# Designing a minibinder against a Planococcus thioredoxin

A phenylalanine sits on a loop of the target, a thiol-disulfide isomerase/thioredoxin from Planococcus, next to a largely helical patch. A 93-residue minibinder meets both surfaces, mainly with its helices 3 and 4.

Target sequence: MKSKGVVFVQQLATMDEVKLFEASPDLNFLYVLTTGCGVCHALLPQIEEVFAEYPNIQTRQVNAADISELAGHLSIFTAPVLILFSDGKEILREARFVHIDEFDQKIAKIYKGFYS

Starting binder: HRMTFEEAKKLYEKRLGSIKELEKYVEKLAKKGLSEEEIFDKVFEFIEKKVRKKYGKKFSEKFLTMAYILAKKLVDRFFEENPDFLELYKLNQ

Here is the predicted structure of the unmutated complex.
Amino acid sequence: MKSKGVVFVQQLATMDEVKLFEASPDLNFLYVLTTGCGVCHALLPQIEEVFAEYPNIQTRQVNAADISELAGHLSIFTAPVLILFSDGKEILREARFVHIDEFDQKIAKIYKGFYS
Amino acid sequence: HRMTFEEAKKLYEKRLGSIKELEKYVEKLAKKGLSEEEIFDKVFEFIEKKVRKKYGKKFSEKFLTMAYILAKKLVDRFFEENPDFLELYKLNQ
């Protein structure tokens, strides 16, 4: 499956775009990466595979190196950071050293509760 | 389909080297007192460097995915199999 060209390819470039995405209705997932982060690039395709099963969740990525205020706004101390928002509120966060099967299980439970 | 640990192990053994080398590296770093995340970072970097040395600037993204899976699983397995080891390092903090 090559879904990353449609959903995850679009990067948010400004703090305003990030804030608008956070505030979007329903479930929104943000993948925060930084320049030169091998771990970020290693994890991203695994996360894309997870979200292929949850098509109603909007997904975006942002490069923290592009937005100086981002780390302060989202309390980011490492990369990558995985954040799920529900109607503008952060409801799930993971960073760098992620257990993918447990993450998938958390998303599945939230998705079922939101859309059932 | 997400790459499994067995698929990552087979890819590494086919293309880069022995999993035993990685297991010994995890143990060596743990004995030096590095945290799980620090060991993960070092093992990931080790594999990434081997990939770059063999394949140069452009290589399939699957090798980075492989590196993540191997580094994460081997670190997790080591500390699951050696719980007293983690306790000893906490006491020496």

All structures and binding effects here are computed, and only experiments could confirm them. Every mutation is in the binder, and each mutant is made from the best design so far and compared with it.

## The phenylalanine loop

Grafting isoleucine in place of Glu36 onto the starting design loosens its predicted grip. From helix 3, the glutamate rests against the target's Phe97, whereas isoleucine only grazes the ring. A branched hydrophobic side chain apparently gains nothing if it cannot reach its partner.

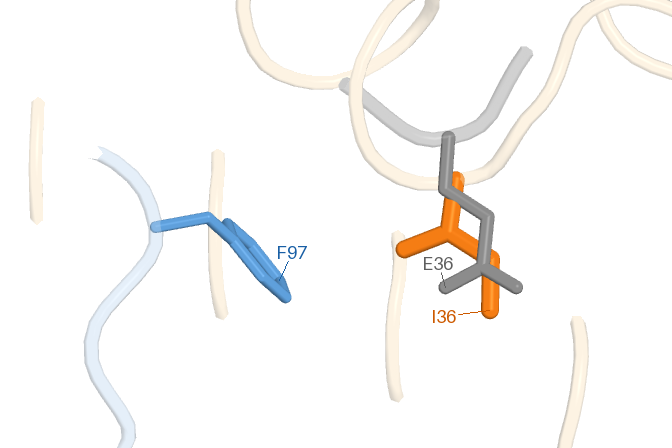
Isoleucine (orange) in place of Glu36 (gray), with the target's Phe97 (blue). The close-ups each come from a single predicted structure, whose polar contacts are dashed; the description keeps to bonds found in a majority of the models.

Computationally, the mutant with arginine in place of Lys72 binds about as well as the best design so far. The lysine, on helix 4, lies against the target's Phe97, Val98 and His99. Arginine keeps only His99, adding a hydrogen bond to it. Elsewhere, the binder's Asp41 meets the target's Phe97, and its Asp76 hydrogen-bonds to His99. Gains and losses seem to cancel, and lysine stays.

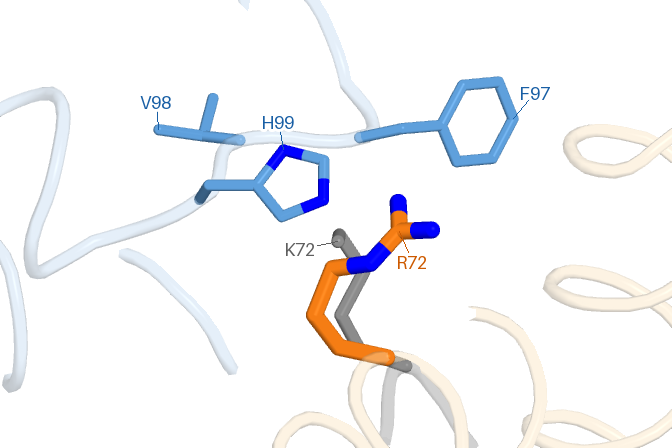
Arginine in place of Lys72, with the target's Phe97, Val98 and His99.

## The face of helix 4

For arginine in place of Glu61, the predicted effect on binding is unfavorable. Both side chains touch the target's Pro45, but the salt bridge moves from the target's Lys4 to its Glu48. The contacts alone do not explain why this exchange is worse.

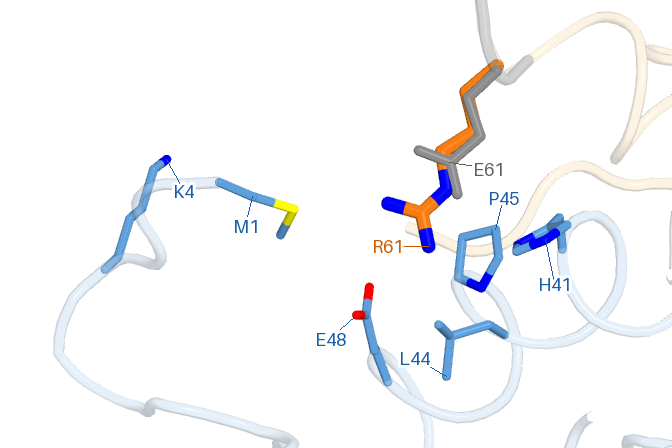
Arginine in place of Glu61, with the target's Lys4, Pro45 and Glu48.

Putting threonine in place of Leu64 greatly weakens the modelled grip. Leucine sits against the target's Ala42, and with threonine no reliable complex emerges. A short, polar side chain probably covers this small nonpolar residue poorly.

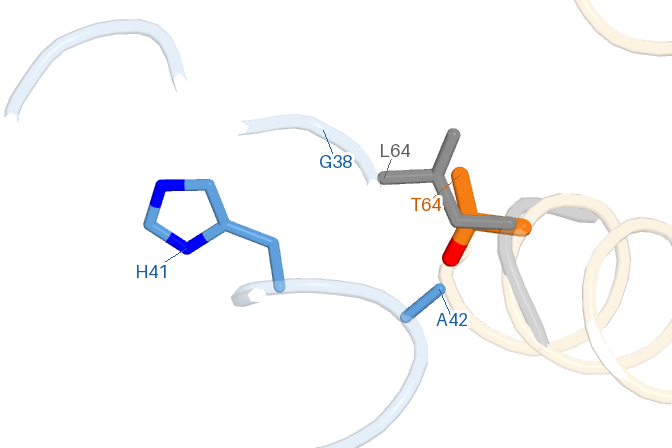
Threonine in place of Leu64, with the target's Gly38, His41 and Ala42.

The mutant with valine in place of Thr65 is computed to bind better. Both residues lie against the target's Gln46, and the binder's Arg2 now also reaches the target's Val50. Valine keeps threonine's shape but swaps a hydroxyl for a methyl, which may suit a position that makes no hydrogen bond to the target. Val65 is carried forward.

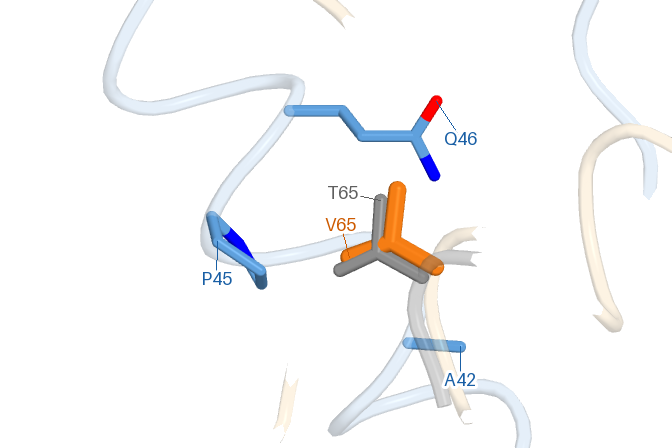
Valine in place of Thr65, with the target's Ala42, Pro45 and Gln46.

With valine in place of Leu64, the predicted effect is strongly unfavorable. As with threonine, the contact with the target's Ala42 gives way to an uncertain binding arrangement. Valine is nonpolar, so polarity alone cannot account for both results; length or branching probably matters.

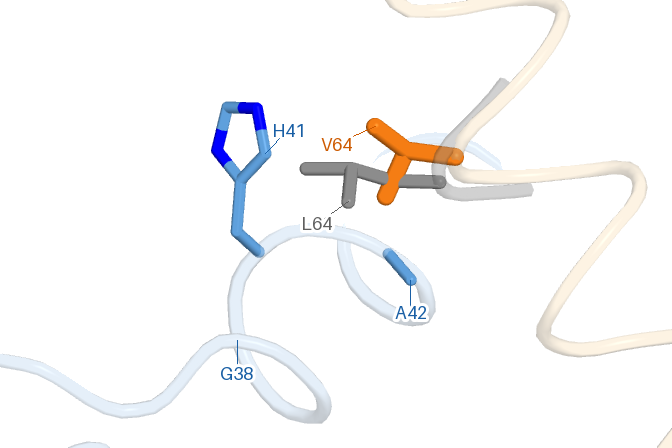
Valine in place of Leu64, with the target's Gly38, His41 and Ala42.

Introducing histidine in place of Tyr68 sharply loosens the predicted hold. Tyrosine bridges the two parts of the site, lying against the target's Val39, Ala42 and Leu43 while hydrogen-bonding to the loop backbone at Arg96 and Val98. Histidine retains only Ala42 and Leu43, and seems too short to span the gap.

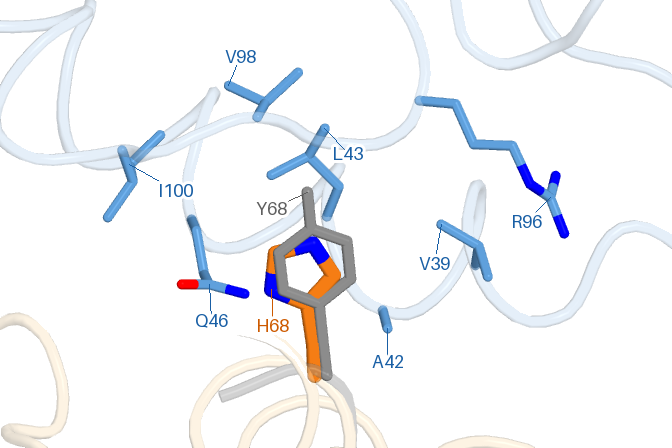
Histidine in place of Tyr68, with the target's Val39, Ala42, Leu43, Arg96 and Val98.

## Around the central patch

In the calculations, the mutant with asparagine in place of Asp76 binds less well. In the best design so far, this helix 4 aspartate hydrogen-bonds to the target's His99. Asparagine merely brushes His99 and Phe97, suggesting that a charged carboxylate is a better partner for the histidine than a neutral amide.

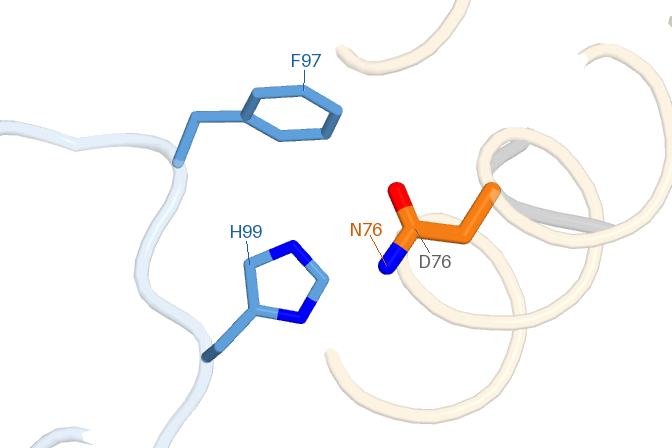
Asparagine in place of Asp76, with the target's Phe97 and His99.

For tyrosine in place of Phe44, the computed verdict is strongly unfavorable. This helix 3 ring covers the target's Gly38, Val39 and Ala42, and the mutant yields no dependable complex. Glycine and alanine let a ring come very close, perhaps leaving neither room nor a partner for an added hydroxyl.

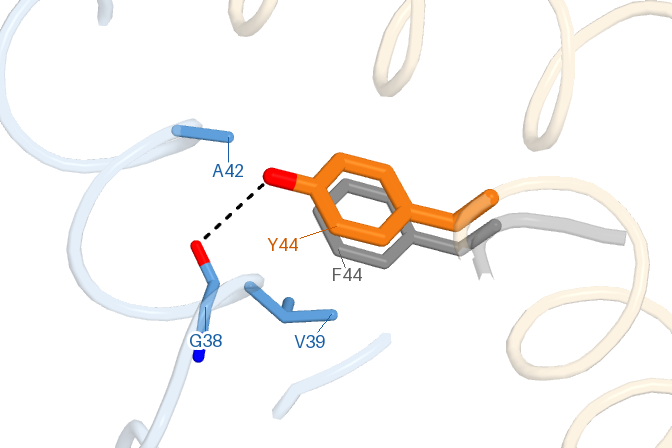
Tyrosine in place of Phe44, with the target's Gly38, Val39 and Ala42.

Grafting tyrosine in place of His1 onto the best design so far weakens its predicted grip. The terminal histidine only skims the target's Glu49, and tyrosine is similarly loose against Gln46 and Glu49. The binder's neighboring Arg2, however, loses touch with the target's Val50 and Ile100, so the cost may be indirect.

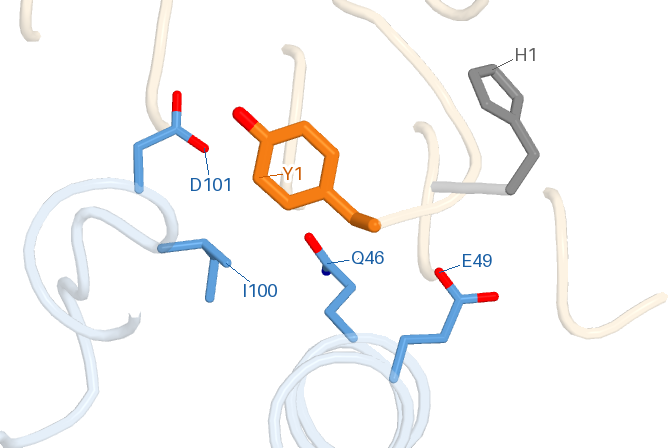
Tyrosine in place of His1, with the old binder laid onto the new pose and the target's Gln46, Glu49 and Ile100 shown.

Computationally, the mutant with isoleucine in place of Leu64 binds less well. It still contacts the target's Ala42, and the loss is milder than with valine or threonine. All three substitutes branch next to the backbone, which tends to suit helices less well. Leucine's shape therefore seems to matter along with its size.

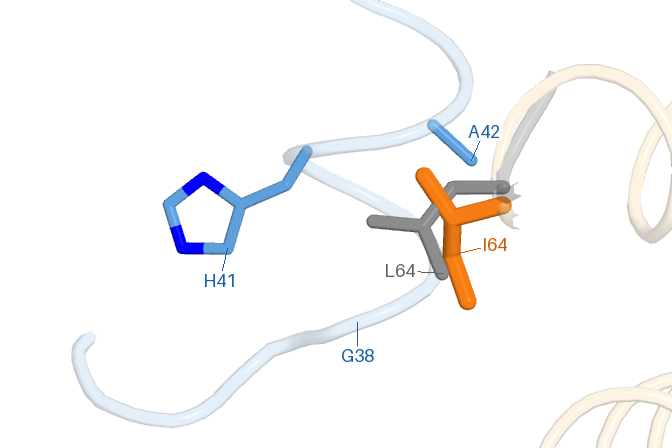
Isoleucine in place of Leu64, with the target's Gly38, His41 and Ala42.

With asparagine in place of Phe44, the predicted effect is again a large loss. No trustworthy arrangement replaces the ring's coverage of the target's Gly38, Val39 and Ala42. Both this small amide and the larger tyrosine bring polar groups to a patch that appears to prefer plain hydrocarbon.

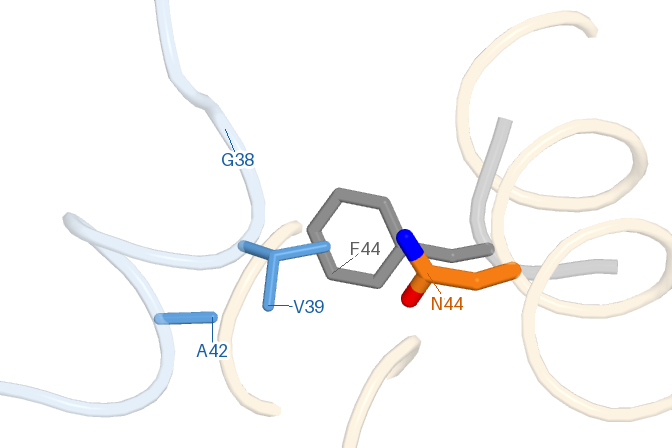
Asparagine in place of Phe44, with the target's Gly38, Val39 and Ala42.

Placing methionine where Arg2 stands loosens the modelled grip. From the binder's N-terminal loop, arginine forms salt bridges with the target's Asp101 and Asp104, lies along Glu49, Val50 and Ile100, and makes a backbone hydrogen bond with Glu49. Methionine only rests against Glu49. Length without positive charge seems insufficient in this acidic corner.

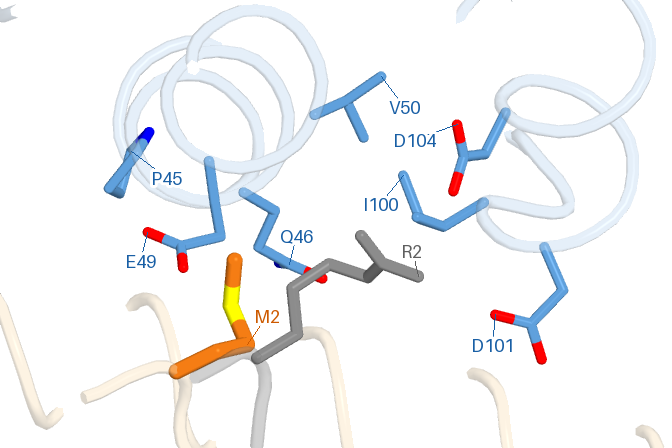
Methionine in place of Arg2, with the target's Glu49, Val50, Ile100, Asp101 and Asp104.

## Along helix 4

The mutant with leucine in place of Lys72 is predicted to bind better. Leucine keeps the contacts with the target's Phe97, Val98 and His99, though it gives up the hydrogen bond that lysine makes to His99 in the best design so far. This stretch of loop seems to prefer an uncharged hydrophobic neighbor. Leu72 is carried forward.

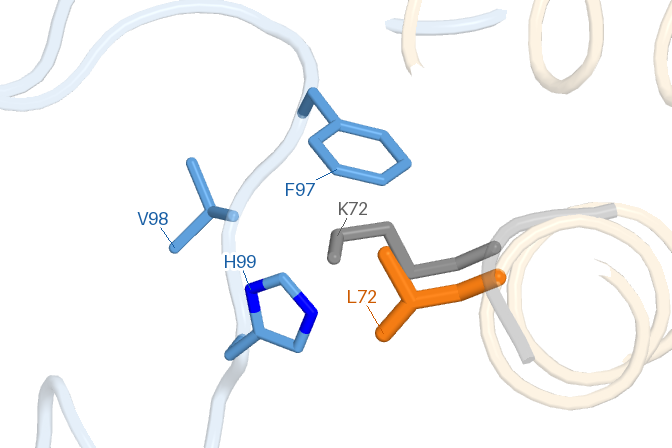
Leucine in place of Lys72, with the target's Phe97, Val98 and His99.

For phenylalanine in place of Glu61, the computed effect is strongly unfavorable. Glutamate, now without its earlier salt bridge, still rests on the target's Pro45. Phenylalanine loses that contact and only grazes the target's His41. A rigid ring may fit poorly here, and like arginine it removes the negative charge.

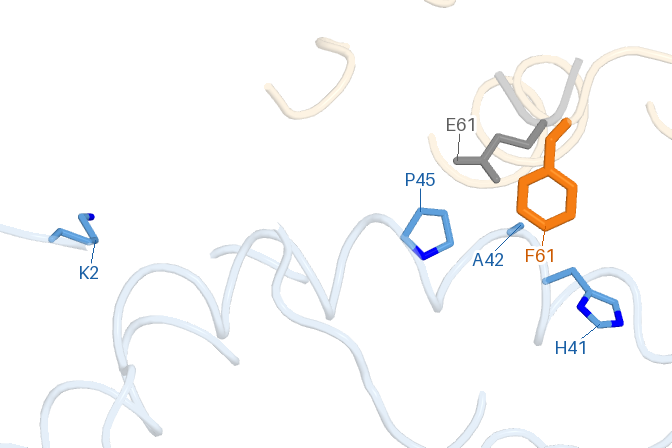
Phenylalanine in place of Glu61, with the target's His41 and Pro45.

Grafting valine in place of Leu72 onto the best design so far tightens its predicted grip. Valine keeps the target's Phe97 but no longer reaches Val98 or His99, while the binder's Tyr68 gains contact with the target's Ile100. The smaller side chain may let that tyrosine settle more deeply. Val72 is kept.

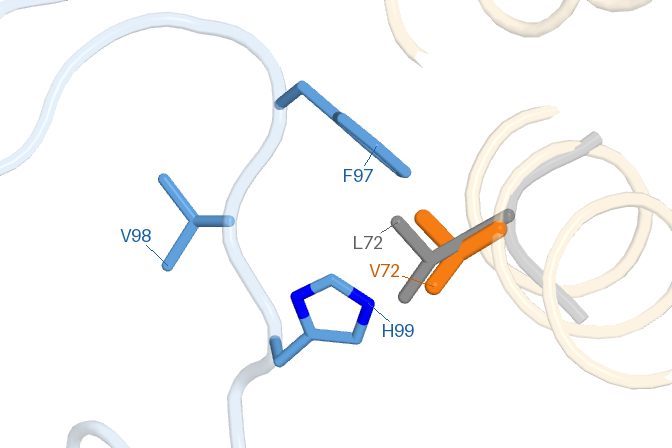
Valine in place of Leu72, with the target's Phe97, Val98 and His99.

## The whole interface

The best design overall has valine in place of both Thr65 and Lys72. It is predicted to bind far better than the starting design, and its interface is modelled with confidence.

Final binder: HRMTFEEAKKLYEKRLGSIKELEKYVEKLAKKGLSEEEIFDKVFEFIEKKVRKKYGKKFSEKFLVMAYILAVKLVDRFFEENPDFLELYKLNQ

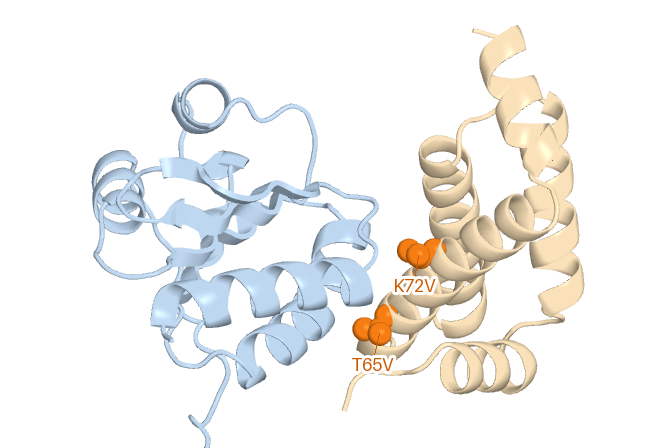
The final complex, with the target pale blue, the binder pale orange and the side chains that differ from the start as orange spheres.

The predictions favor a closely fitted nonpolar center. The target's patch around Ala42 is best served by the binder's Phe44 and Leu64, with Tyr68 linking that patch to the loop backbone. Valine is preferred at binder position 65, against the target's Gln46, and at position 72, against its Phe97.

At the rim, the predictions favor charged binder residues: Arg2 toward the target's acidic corner around Asp101, Asp76 toward its His99, Glu61 beside its Pro45 and Glu36 beside its Phe97. They argue against polar groups at binder position 44, branching next to the backbone at 64, a shorter ring at 68, a long charged side chain at 72, tyrosine at 1, and trading the rim charges for neutral or opposite ones.